Engineer: The target is a winged helix-turn-helix transcriptional regulator from Nitrososphaerota: MPVDLDDTDVAILKSLMEDGRKSFRAISREISVSTPTVKAHYERLVNMGLIKAVKPEIDVSKIAGPGRDLFKGPVTKKVRLEGLKVKIKCEFCGGPVHGAPKVLRFAGLERFFCCTSCRNGYREKYAGRIQSLVEQHKRRPSR

The starting binder is a 65-residue minibinder: DEITLIYRKKGPSREIIRDLMLIGVYLMREYGVRVVIEFPEEDRRIRMTYDPEENEVEIAFEPLQ

Co-folded model of the target and the binder:
């Protein structure tokens, strides 16, 4: 299912992932976008099926036991980020990248590799595409 | 099931790319879907898969063409 996201959509989604109980007014102030605009973007994302209808806020005072903190706002955000393992595949060989990746930077872009040989192979194999992206970038400032 | 997030503006910032990947992790964890992120103006696809047992995401980068 393809979903087009603009900068406002991304900012709203990020804000809600940090604390899903934020009002549209609080989000509006955080991202410097009008409250009606925040609401319109949110409703579009729900209509597109990207976000299921948000359940009502869970009253954490009703949850007992060792899992209680998982439902609190700051704890929920911390738990979501804490413990997540992220691994990447080399962009040339498809193998795992261990430790610090070897990086190729061009046209404001980054490519990641498991080793120097793969980085060099990528540069050689895709030299024409890299040059094309560099030429396109001359008319698009980074950031 | 698979969701494709498309960012069509030229020159996404590093922060936008990071935020889209975080949104992808959220979707995979909350809805059990696979996520693909596409940047047509950059000829780039980010393919994401999630292993809930290990709480691990794997990220693969591809050209679109």
């Amino acid at each position: 299912m393809p979903v087009d996201l603009d900068d406002t959509d991304v900012a709203i989604l990020k804000s809600l992932m940090e604390d899903g109980r934020k009002s549209f007014r609080a989000i509006s102030r955080e991202i410097s976008v009008s409250t009606p605009t925040v609401k319109a973007h949110y409703e579009r994302l729900v209509n597109m099926g990207l976000i299921k209808a948000v359940k009502p806020e869970i009253d954490v005072s009703k949850i007992a036991g060792p899992g209680r903190d998982l439902f609190k706002g700051p704890v929920t955000k911390k738990v979501r980020l804490e413990g997540l393992k992220v691994k990447i595949k080399c962009e040339f060989c498809g193998g795992p990248v261990h430790g610090a990746p070897k990086v190729l930077r061009f046209a404001g872009l980054e490519r990641f590799f498991c080793c120097t040989s793969c980085r060099n192979g990528y540069r050689e194999k895709y030299a024409g595409r890299i040059q094309s992206l560099v030429e396109q970038h001359k008319r698009r400032p980074s950031r | 099931d698979e969701i494709t997030l498309i960012y069509r503006k030229k020159g996404p910032s590093r922060e936008i790319i990071r935020d889209l990947m975080l949104i992808g992790v959220y979707l995979m964890r909350e809805y059990g879907v696979r996520v693909v992120i596409e940047f047509p103006e950059e000829d780039r696809r980010i393919r994401m898969t999630y292993d809930p047992e290990e709480n691990e995401v794997e990220i693969a980068f591809e050209p679109l063409q």

Where does it sit?

Analyst: Its first strand pairs with target residues M1 to L5, and its fourth with target K85 to K89. Its helix lies against target V10, L13 and K14. All structures and binding outcomes here are computed, with no experiment behind them.

Engineer: The first candidate has T4→F and R8→D. T4 makes strand hydrogen bonds with target M1 and V3, while loop residue R8 forms a salt bridge with target D4.

Analyst: The modelled interaction gets weaker, and no reliable pose emerges. An aspartate could repel target D4, though the phenylalanine may also contribute.

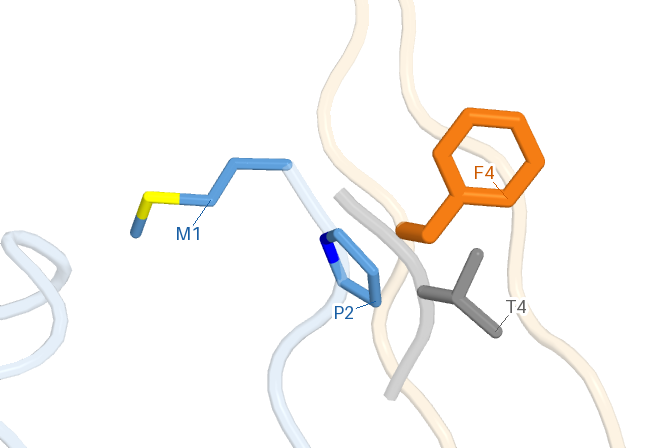
T4→F near target M1 and P2, with the old side chain gray, the new one orange and target residues blue. The close-ups each come from a single predicted structure, whose polar contacts are dashed; some don't hold up in repeat predictions, and the text doesn't count them.

Engineer: What about I23→M and V25→T in the helix? I23 touches target V10 and L13, and V25 touches target L84.

Analyst: Predicted binding weakens, leaving the binder's placement uncertain. Flexible methionine and polar threonine may suit these hydrophobic contacts less well.

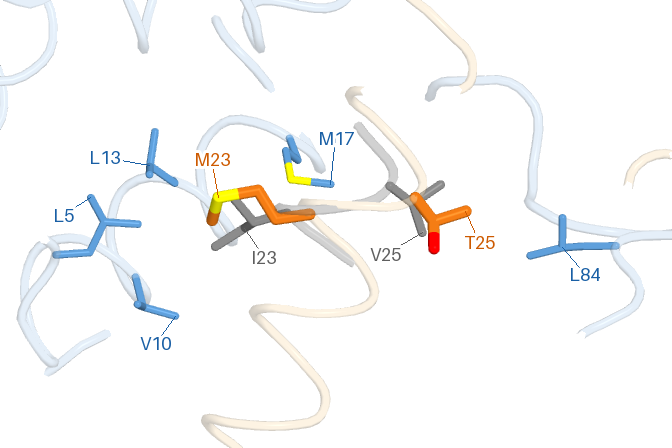
I23→M and V25→T with target L5, V10, L13, M17 and L84.

Engineer: And R14→I with Y31→F, also in the helix? R14 pairs with target E110, and Y31 rests against target K52.

Analyst: The modelled interaction is essentially unchanged, so the baseline, the best design so far, stays. I14 finds no lasting partner and F31 only grazes target K52, suggesting neither original contact is critical.

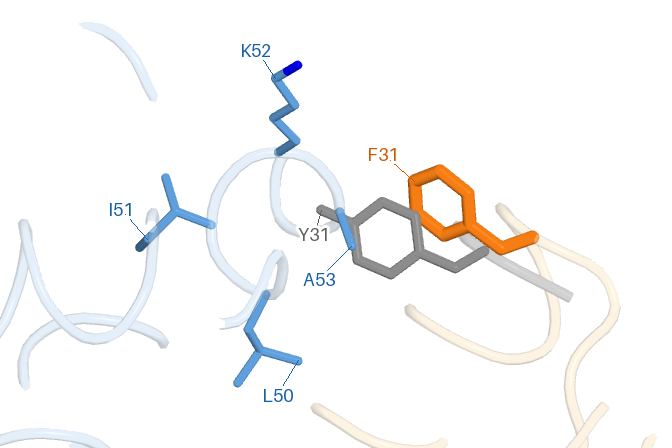
Y31→F beside target L50 to A53.

Engineer: Next are E41→K and R44→V. Loop residue E41 has no steady partner. R44, in the third strand, pairs with target E91 but lies against target R111.

Analyst: Predicted strength holds level. V44 meets target L109, and K41 brushes target Q136. Losing a repulsion may offset losing a salt bridge.

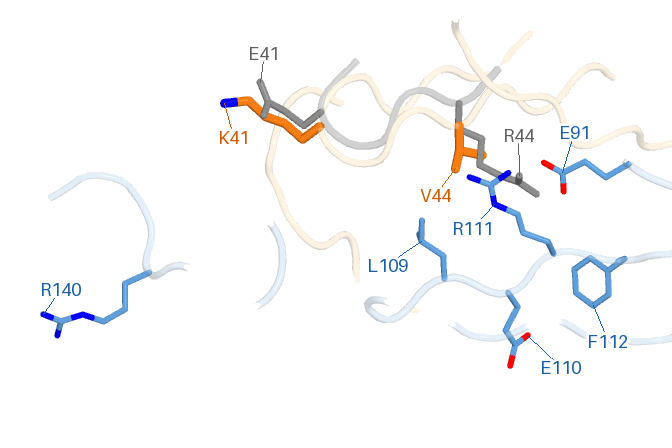
R44→V and E41→K with target E91, L109 to F112 and R140.

Engineer: Suppose R44→W comes with L5→Y, where the binder's first-strand leucine touches the target's own L5?

Analyst: That gives a weaker modelled interaction and no dependable pose. Since the earlier candidate tolerates losing R44, added bulk at either position seems a likelier cause than lost charge.

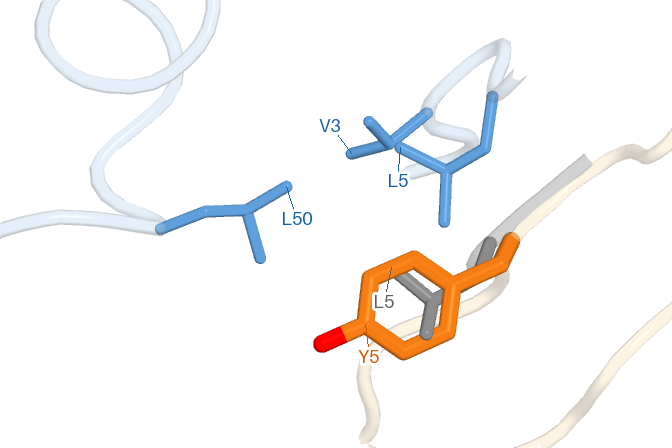
L5→Y near target V3, L5 and L50.

Engineer: How about I3→L and E15→Y? First-strand I3 touches target M1, while helical E15 has no regular contact.

Analyst: Little changes in predicted strength. L3 lightly touches target M1, V3 and L50, and Y15 remains unengaged. Strand pairing relies on backbone, which may explain the tolerance.

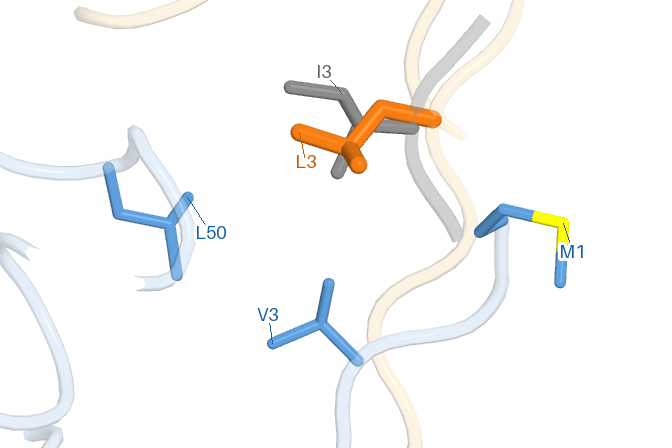
I3→L with target M1, V3 and L50.

Engineer: Now G11→R and I59→L. Loop residue G11 has no stable contact. Fourth-strand I59 touches target V86 and I88 and hydrogen bonds to the backbone of target K87 and K89.

Analyst: The modelled interaction gets stronger, and both mutations enter the baseline. R11 reaches target R140, L59 keeps the isoleucine's contacts, and binder L22 gains target L81. Extra contact area may help, but neither mutation can be credited alone.

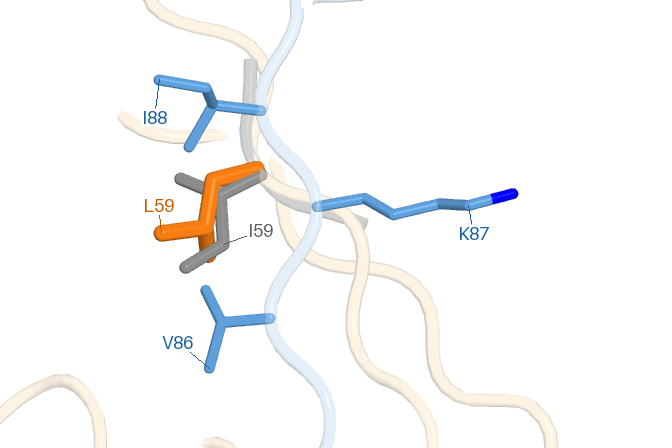
I59→L beside target V86, K87 and I88.

Engineer: What follows from I16→F and D19→Y? Both helix residues touch target V10, and D19 forms a salt bridge with target K14.

Analyst: Binding is predicted to weaken. F16 keeps target V10, but Y19 merely leans on target K14. The missing charge pair is a plausible cause.

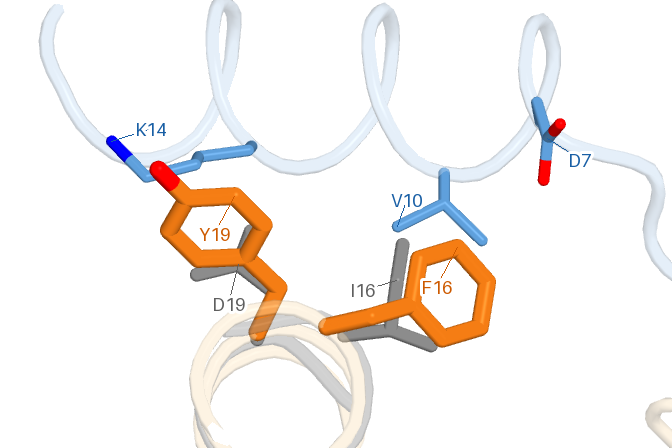
D19→Y and I16→F with target D7, V10 and K14.

Engineer: Take Y7→T and F61→M. First-strand Y7 hydrogen bonds to target D7, and fourth-strand F61 contacts target I88, E91 and F112.

Analyst: The modelled interaction is weaker. T7 loses target D7 and scarcely reaches target L5, while M61 loses target I88. Both rings probably fill space their replacements cannot.

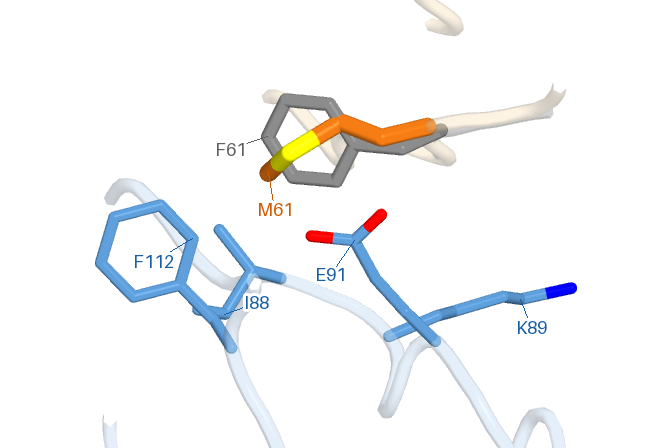
F61→M with target I88, K89, E91 and F112.

Engineer: And L5→F with I16→H, at the residues touching target L5 and V10 respectively?

Analyst: Predicted strength falls. F5 adds target L50, and H16 trades target V10 for a hydrogen bond to target D7. Binder I3, I6 and Y7 lose contacts, so the ring may disturb the first strand, although the histidine could share responsibility.

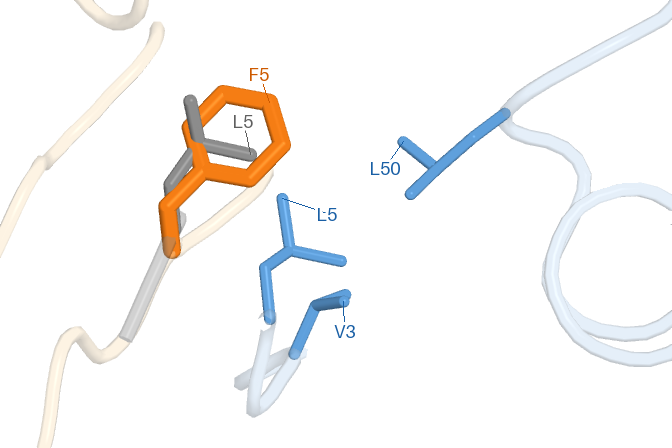
L5→F near target V3, L5 and L50.

Engineer: Consider R29→Y and E56→D. R29 grazes target R80 and L81. Fourth-strand E56 lies against target K85 and K87, forming a salt bridge with the latter.

Analyst: This weakens the modelled interaction. Y29 meets target K77, D56 retains the glutamate's contacts, and binder V57 loses target V86. These changes offer no clear explanation.

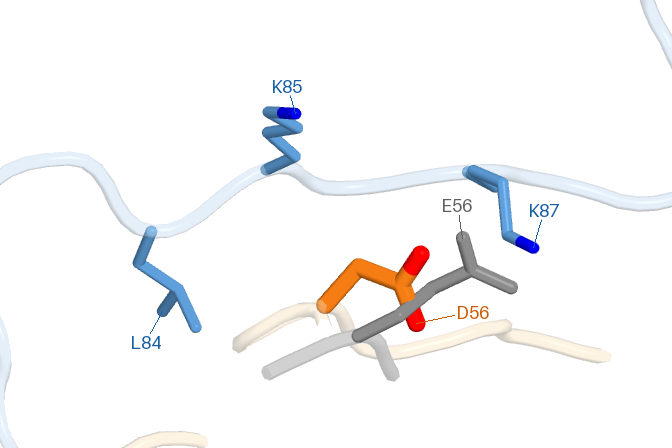
E56→D with target L84, K85 and K87.

Engineer: What of Y26→W and L59→K? Helical Y26 touches target M17, and L59 sits against target V86 and I88.

Analyst: The prediction is for weaker binding. W26 adds target L13, V54 and V79, but K59 keeps only its backbone bonds, and pairing with target M1 disappears. A charge probably fits poorly against that hydrophobic strand surface.

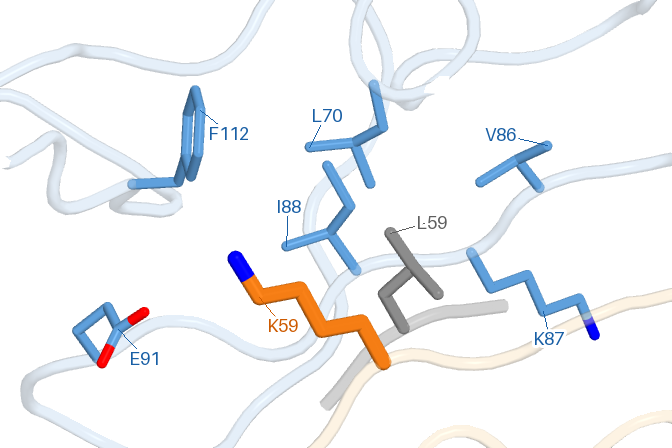
L59→K with target L70, V86, K87, I88, E91 and F112.

Engineer: Then L20→F and E42→D. Helical L20 touches target V10, and loop residue E42 just brushes target L109.

Analyst: The modelled interaction becomes much stronger, making this the baseline. F20 spans target L5 and V10. D42 contacts target L109 and engages target R111 through a salt bridge and a backbone hydrogen bond, while binder R11 gains target A107 and L109. Fuller hydrophobic packing and a better anchored loop could both contribute.

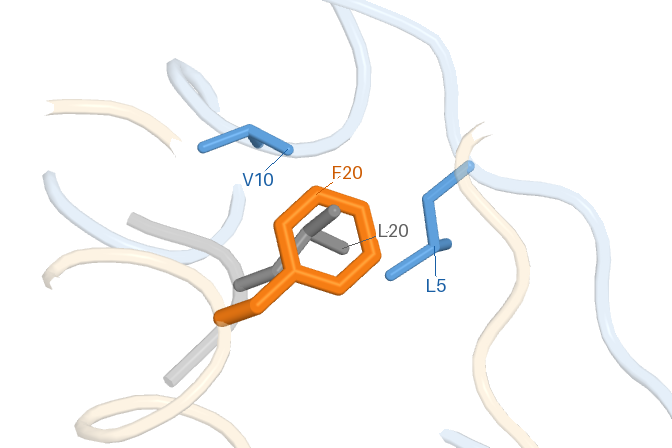
L20→F with target L5 and V10.

Engineer: What if Y26→W accompanies D42→Y? Y26 now touches target M17 and V79, and D42 holds target L109 and R111.

Analyst: Predicted binding is far weaker. W26 trades target V79 for L13. Y42 keeps target L109 but loses R111, and binder R11 loses target L109 and L133. Undoing the loop's anchor is a likely reason, though tryptophan's effect is not separated.

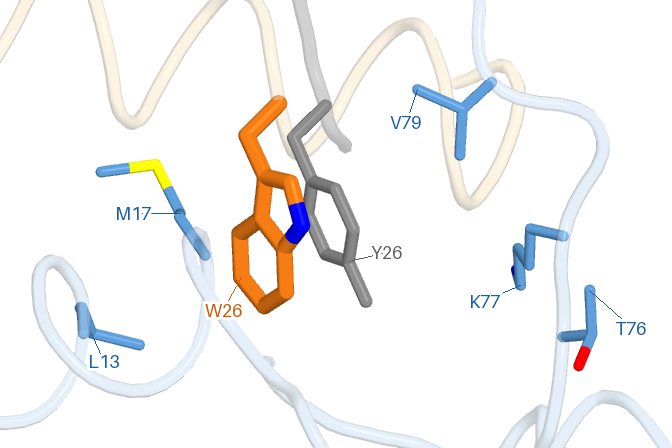
Y26→W with target L13, M17, T76, K77 and V79.

Engineer: How do E41→D and E56→R fare? E41 skims target L109 and L133, while E56 touches target K85 and pairs with target K87.

Analyst: The modelled interaction stays about level, and neither is kept. D41 remains peripheral, and R56 still touches both lysines without a salt bridge. That bridge appears dispensable.

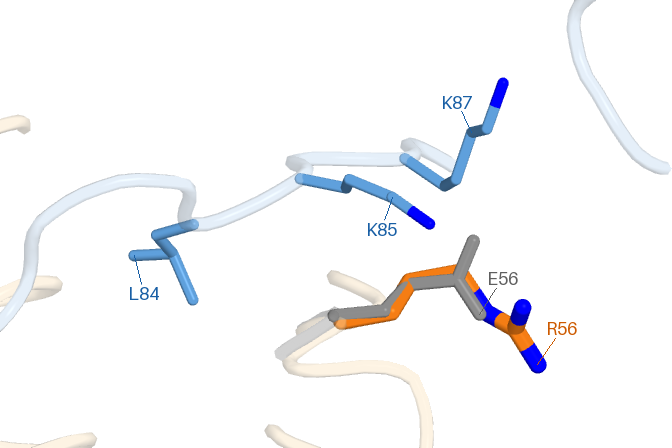
E56→R beside target L84, K85 and K87.

Engineer: And M21→L with Y26→L in the helix? M21 touches target V86, and Y26 touches target M17 and V79.

Analyst: Modelled binding weakens. L21 switches to target L70 and F71, while L26 keeps target M17 and exchanges V79 for V54 and I58. Binder D19 loses its bridge to target K14, suggesting the helix sits differently.

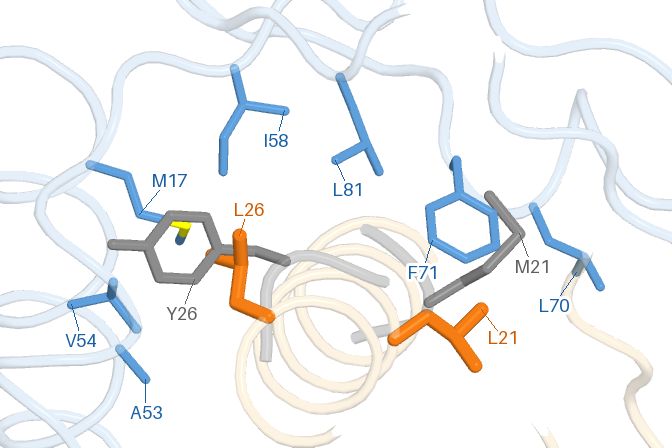
Y26→L and M21→L with target M17, A53, V54, I58, L70, F71 and L81.

Engineer: What about M21→L, again at the contact with target V86, plus E58→K? Fourth-strand E58 touches target K87 and forms a salt bridge with target K89.

Analyst: The modelled interaction weakens sharply. L21 has no consistent partner, and K58 hardly touches target K87. Repulsion from the target's lysines is plausible, though the leucine may cost something too.

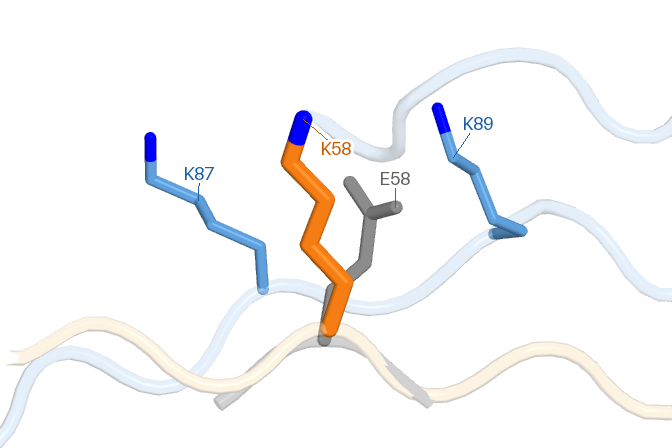
E58→K with target K87 and K89.

Engineer: Which design is best overall?

Analyst: The one carrying G11→R, L20→F, E42→D and I59→L, with a confidently predicted interface and a far stronger modelled interaction than the start: DEITLIYRKKRPSREIIRDFMLIGVYLMREYGVRVVIEFPEDDRRIRMTYDPEENEVELAFEPLQ

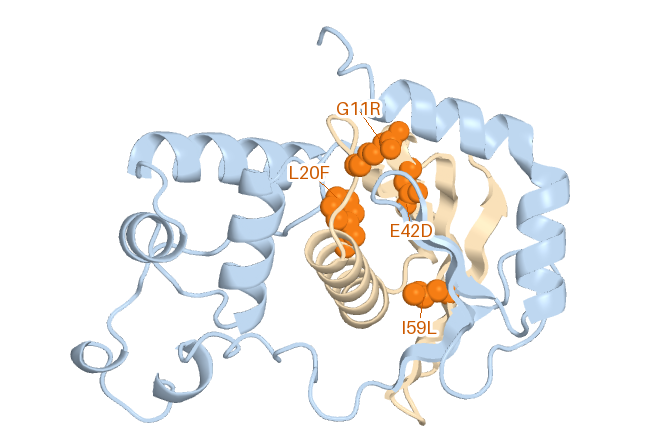
The final complex, with the target pale blue, the binder pale orange and side chains differing from the start as orange spheres.

Engineer: So what does this target want?

Analyst: The predictions favor backbone pairing along both target strands, with hydrophobic side chains in between: binder F20 and I23 against target V10, and L59 and F61 against target I88. They also favor acids at binder 19, 42 and 58, facing target K14, R111 and K89, and arginine at 11 reaching toward target L109. Binder positions 3, 14, 41 and 44 tolerate some change.

Because the mutations come in pairs, the cautions are inferences. The predictions favor keeping binder L5, Y7, R8, M21 and Y26, and avoiding rings at 5, 19 and 42 or lysine at 58 and 59.